# Refining a minibinder against a short chain dehydrogenase

The target is a short chain dehydrogenase from Saliniramus fredricksonii, possibly just one domain of it. The site spans its N-terminal loop, the following strand and neighboring helices.

Target sequence: MAEFAGRAGGIDAVFAKAGMGLSAPGTDAGDPEEWERMVRVNVLGVLWTVKAAMPHLKQRVGHLLLTGSAAGRRHIPGSVYGASKWFVHGYGGNLSEEMKLFGGRCTIIAPGMVDTPFFDEPKPDKLKPEDVARAALFALDSDPRCGVNEIFLMPTQ

Starting binder, 64 residues: MPRANRALKLLSEDELEDLEDDDDDDLILLGFRRLVRGPWRFYPFRFEDDDDNYVFVFKRKPRR

All structures are modeled, and every verdict on binding is a prediction drawn from them rather than a measurement. Each step makes one or two swaps in the current lead, the best design so far.

## 1. F45Y and K59E

These swaps are expected to help, and both are kept. The starting binder cannot be placed reliably on the target. Now its strand residue Tyr45 rests against target Phe4 and hydrogen-bonds to the Ala5 backbone, while binder Glu59 lies along target Gly9 and Gly10, bonding to the latter's backbone. Polar tips plausibly suit this loop's accessible backbone, though neither swap is tested alone.

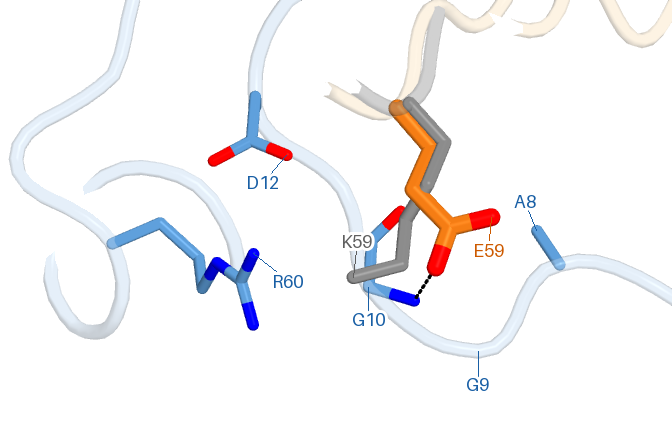
K59E near target Gly9 and Gly10, with the old side chain gray, the new one orange and target residues blue. Dashes in these pictures mark polar contacts in a single prediction; the text follows the consensus of the predictions, so the two can differ.

## 2. G31A and F47W

This pair should also help, and it joins the current lead. Binder Phe47, on a strand, touches only target Trp48. The larger tryptophan adds target Ala2, Thr49 and Ala52, and hydrogen-bonds to Thr49, which a phenyl ring cannot do. In the binder's helix, Gly31 only grazes target Ala133, whereas alanine meets Pro129 and Glu130. Either swap could supply the gain.

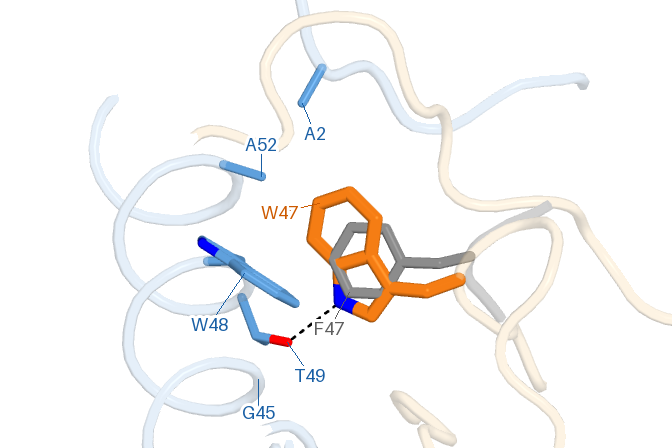
F47W among target Ala2, Trp48, Thr49 and Ala52.

## 3. D50E and N53V

Together these loop swaps are predicted to help, so they carry forward. Both old side chains merely brush the target. The longer Glu50 reaches target Arg40 for a salt bridge and leans on Trp48, while nonpolar Val53 settles against target Val41 and Gly45. Binder Leu10 also gains a backbone hydrogen bond with target Ala5.

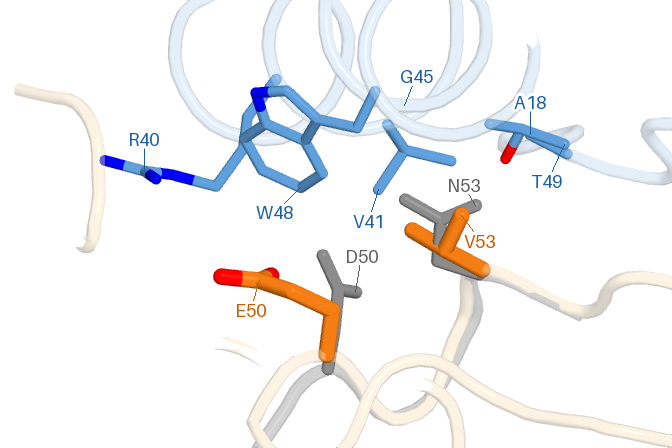
N53V and D50E beside target Arg40, Val41, Gly45 and Trp48.

## 4. R6Y and L10P

The combination is expected to hurt and is dropped. Binder loop residue Arg6 touches target Trp48, despite the like charge of nearby Arg40, and tyrosine gives up that contact. In the binder's first strand, Pro10 loses leucine's backbone bond with target Ala5, consistent with proline having no amide hydrogen to donate.

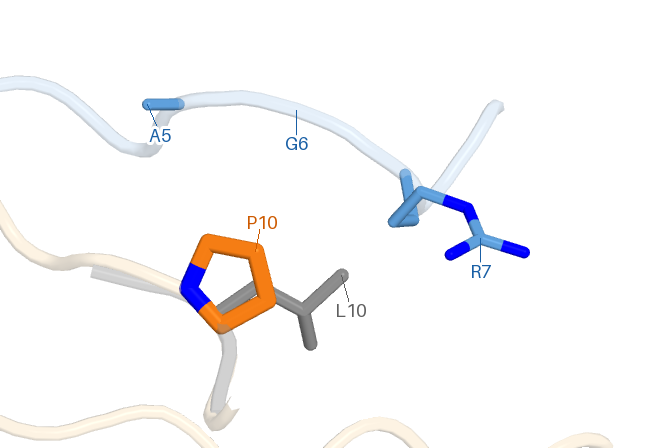
L10P next to target Ala5, Gly6 and Arg7.

## 5. F32W

This single swap is expected to hurt badly, so Phe32 stays. From the binder's helix, phenylalanine fits among target Phe15, Ala133, Ala136 and Leu137. Tryptophan loses Leu137, and binder Asp25 loses its salt bridge with target Lys17. The larger ring probably fits this hydrophobic patch poorly and shifts the binder.

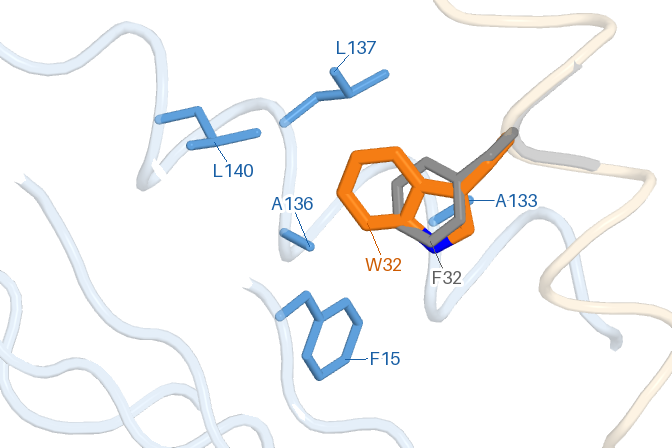
F32W facing target Phe15, Ala133, Ala136 and Leu137.

## 6. Y43F and F56D

These strand swaps are predicted to hurt, leaving the current lead unchanged. Without its hydroxyl, binder residue 43 no longer holds onto target Arg7 and Ala8. Binder Asp56 keeps the backbone bond with target Phe15 and forms a salt bridge with Lys17, but surrenders the ring's packing against Phe15. The new charge pair apparently cannot cover the combined losses.

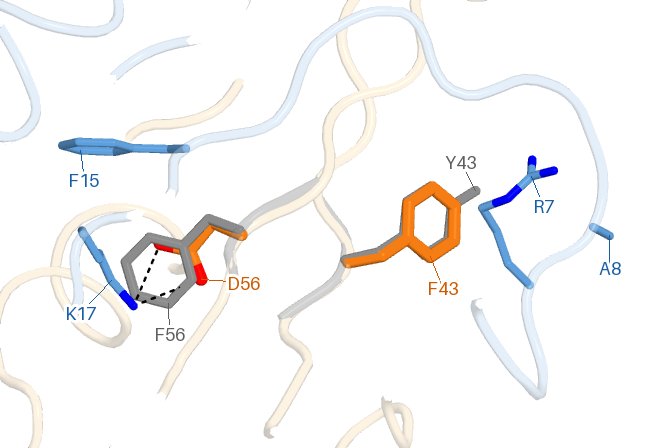
F56D and Y43F with target Arg7, Ala8, Phe15 and Lys17.

## 7. K9L and E59A

The pair is likely to hurt, and neither swap is retained. Binder strand position 9 has little contact as either residue. Ala59 lacks the reach and carboxylate that let glutamate bond to target Gly10. The binder's first strand also loses backbone bonds with target Glu3 and Ala5, suggesting a looser hold on that loop.

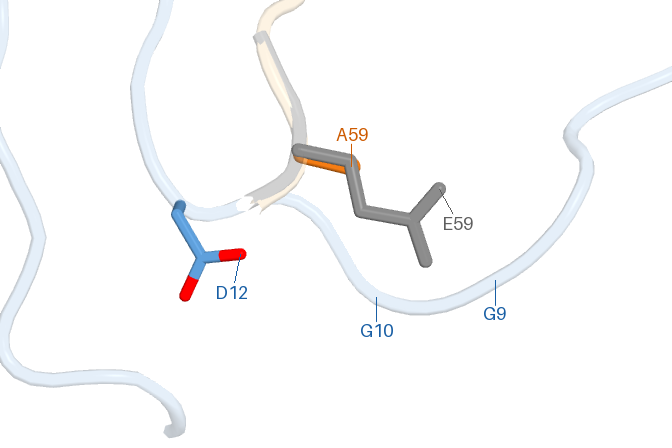
E59A near target Gly9, Gly10 and Asp12.

## 8. R34Y and V55W

These swaps are expected to hurt considerably and are discarded. In the binder's helix, tyrosine forfeits Arg34's salt bridge with target Glu130. On the third strand, Trp55 trades valine's contact with target Phe4 for Ile11, Val14, Ala52 and Ala53, while the first strand loses backbone bonds. Added bulk may create local contacts by displacing others.

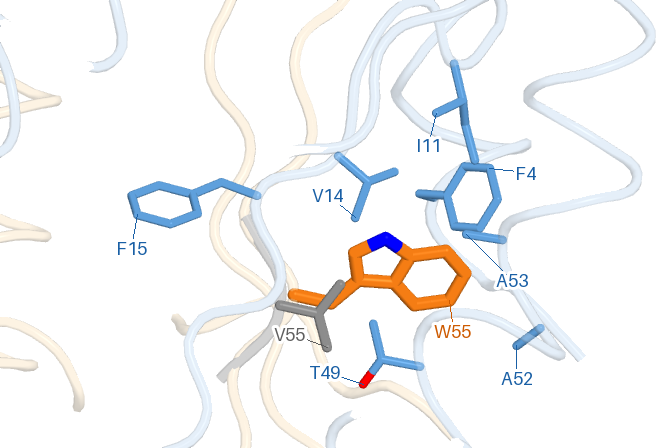
V55W among target Phe4, Ile11, Val14, Thr49, Ala52 and Ala53.

## 9. E50V

Little difference is expected here, and the current lead keeps Glu50. Valine still touches target Trp48 but cannot form the salt bridge with Arg40. That bridge therefore seems dispensable, a reason not to credit it for the gain in step 3.

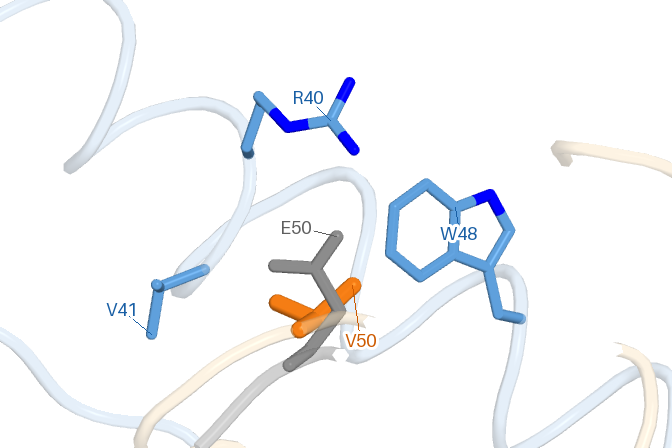
E50V beside target Arg40, Val41 and Trp48.

## 10. A31V and F58Y

The prediction is that these swaps hurt, so both are set aside. Binder Val31 adds a contact with target Ala133. On the third strand, Tyr58 preserves backbone bonds with target Asp12 and Ala13 but loses Leu140, perhaps because a hydroxyl suits that nonpolar neighbor poorly. First-strand backbone bonds also disappear, and the blame cannot be divided.

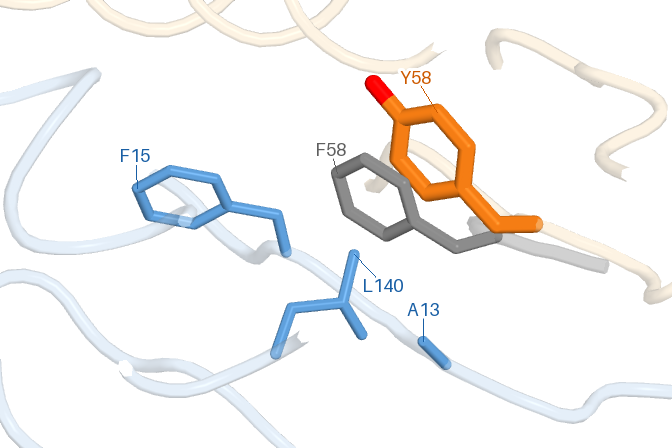
F58Y near target Ala13, Phe15 and Leu140.

## 11. R6Y and Y45H

This pairing is expected to hurt and is not adopted. Binder Tyr6 again fails to replace arginine's contact with target Trp48. Binder His45 retains target Phe4 but loses tyrosine's packing and hydrogen bond at Ala8, plausibly because it is shorter.

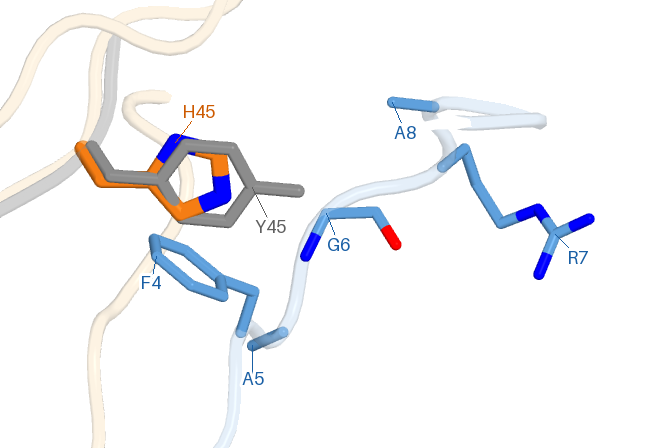
Y45H along the target loop from Phe4 to Ala8.

## 12. V55P and F56Q

These neighboring swaps are predicted to hurt severely, and the current lead stands. Binder Val55 normally touches target Phe4 and Thr49, while Phe56 lies against target Phe15 and pairs with its backbone. The variant has no reliable placement, so its contacts cannot be read. Proline may distort the strand, and glutamine removes an aromatic surface.

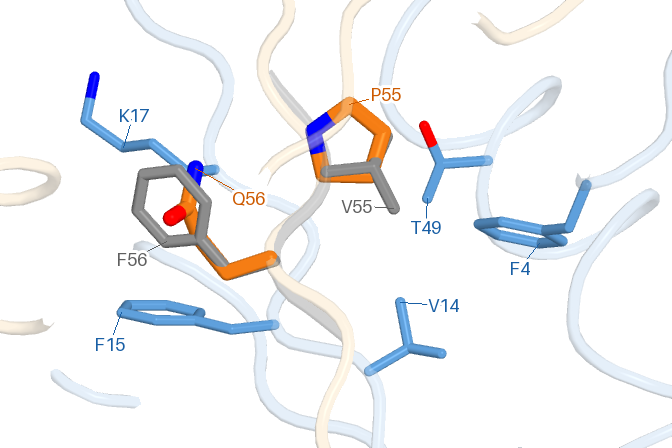
F56Q and V55P with target Phe4, Phe15, Lys17 and Thr49.

## 13. L10I and E59R

Expect this pair to hurt; neither swap carries forward. Binder Ile10, branched closer to the backbone than leucine, only skims target Ala5 through Arg7. Binder Arg59 stays against target Gly9 and Gly10 but bonds to the Ala8 backbone instead, while binder Tyr43 loses contact with that alanine. Both swaps may disturb the fit along this loop.

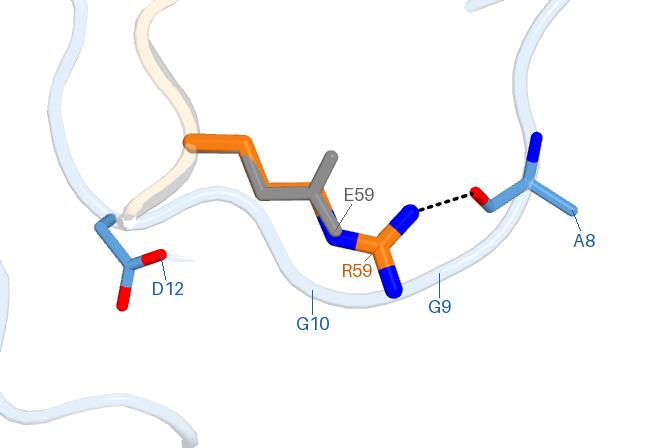
E59R beside target Ala8, Gly9, Gly10 and Asp12.

## 14. R6E and E50R

Reversing both charges is expected to hurt, so the originals remain. Binder Glu6 removes a like-charge encounter with target Arg40 but also leaves Trp48. Binder Arg50 keeps target Trp48 and loses the salt bridge. Since step 9 tolerates losing that bridge, the cause more likely involves position 6 or the new positive charge.

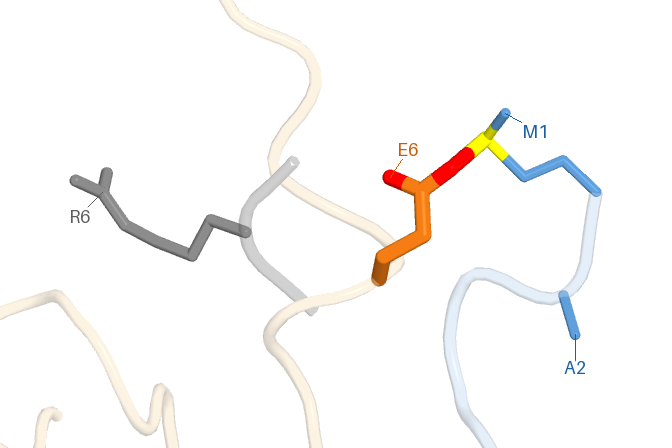
R6E near target Met1 and Ala2, with the old binder overlaid on the new pose.

## 15. A31I

On its own, this swap is predicted to hurt greatly, and Ala31 stays. Isoleucine touches the same target residues, Pro129 and Glu130, while binder Leu10 loses its hold on target Ala5 and Gly6. The local contacts do not explain the drop, though a bulky branch might push the helix out of position.

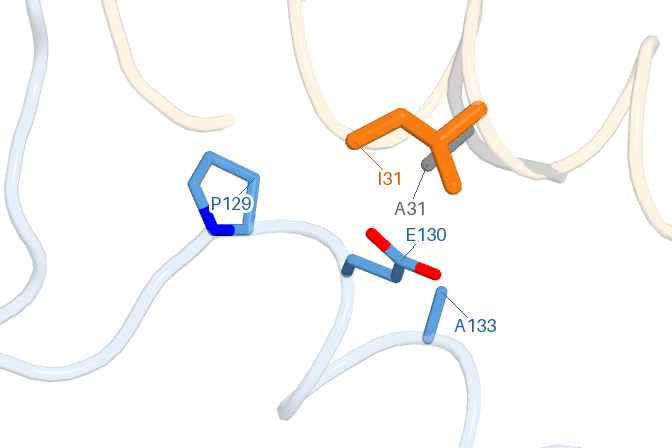
A31I facing target Pro129, Glu130 and Ala133.

## 16. L8Y and I28R

These swaps are expected to hurt substantially and are rejected. On the binder's first strand, Tyr8 gains hydrogen bonds to target Thr49 but loses the backbone bond with Glu3. In the helix, Arg28 gives up isoleucine's contact with target Val132 and brings positive charge beside Lys17, probably a poor exchange.

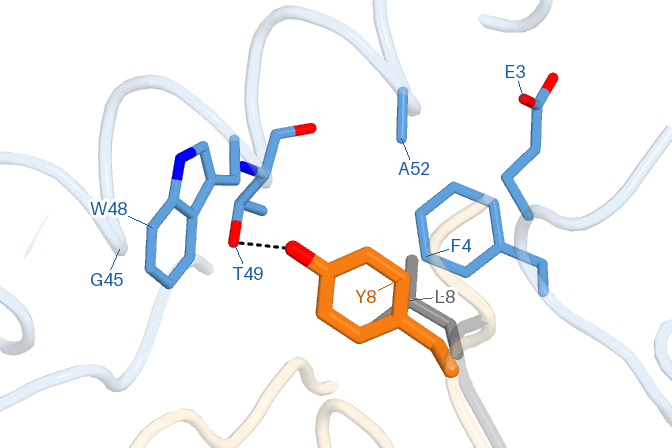
L8Y among target Glu3, Phe4, Trp48 and Thr49.

## 17. D51P

This swap is expected to help and enters the current lead. Neither residue at this binder loop position steadily touches the target. Next door, however, binder Asp49 gains a salt bridge and a backbone hydrogen bond to target Arg40, and Glu50 gains contact with target Val41. Proline may hold the loop in a shape that presents its neighbors better.

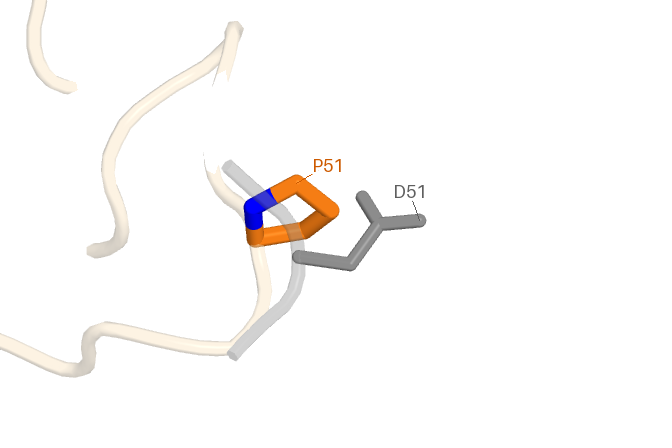
D51P, with no target residue close enough to draw.

## 18. L10V and V36A

Trimming both side chains is predicted to hurt sharply, so neither swap is kept. Binder Val10 loses leucine's firm contact with target Gly6. Binder loop position 36 only grazes target Leu137 either way. These small contact changes leave the size of the drop unexplained.

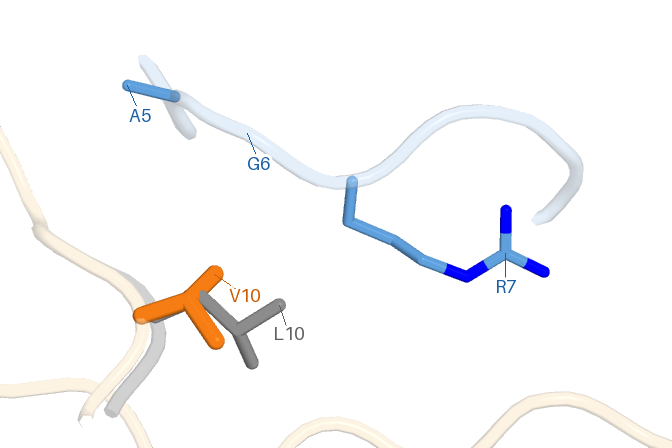
L10V next to target Ala5, Gly6 and Arg7.

## 19. W40F and Y43Q

These second-strand swaps are expected to hurt a great deal and are dropped. Binder Phe40 still touches target Leu140 but lacks the ring NH for tryptophan's bond to Asp141. Binder Gln43 hydrogen-bonds to target Arg7 but loses tyrosine's packing on Arg7 and Ala8. The salt bridge from binder Asp25 to target Lys17 also goes.

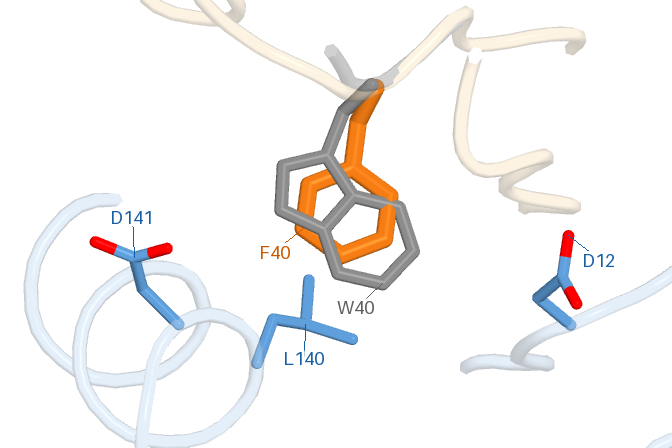
W40F near target Asp12, Leu140 and Asp141.

## What the predictions favor

The best design comes from step 17 and combines G31A, F45Y, F47W, D50E, D51P, N53V and K59E. Its interface is modeled with confidence, and it is predicted to bind far better than the start.

Final sequence: MPRANRALKLLSEDELEDLEDDDDDDLILLAFRRLVRGPWRFYPYRWEDEPDVYVFVFERKPRR

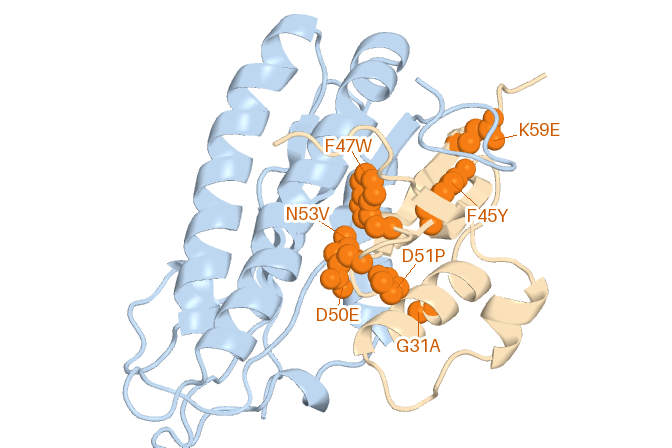
The final complex, with the target pale blue, the binder pale orange and side chains that differ from the start as orange spheres.

The predictions favor a binder strand whose backbone pairs with target Asp12 through Lys17, carrying aromatic Tyr54, Phe56 and Phe58 and a compact Val55. Against target Pro129 through Leu137, they favor a helix with nonpolar Ile28, small Ala31, Phe32 and positively charged Arg34.

Rings that can also hydrogen-bond appear to suit binder positions 40 and 47, facing target Asp141 and Thr49. Binder Leu8, Leu10, Tyr43, Tyr45 and Glu59 hold the target's N-terminal loop, while an acidic binder loop containing Pro51 and Val53 meets target Arg40 and Val41.

The clearest thing to avoid is extra bulk at binder positions 31 and 32, where single swaps carry large predicted costs. Paired swaps caution less directly against proline in the strands, positive charge beside target Lys17, and trading snug nonpolar packing for a new polar contact.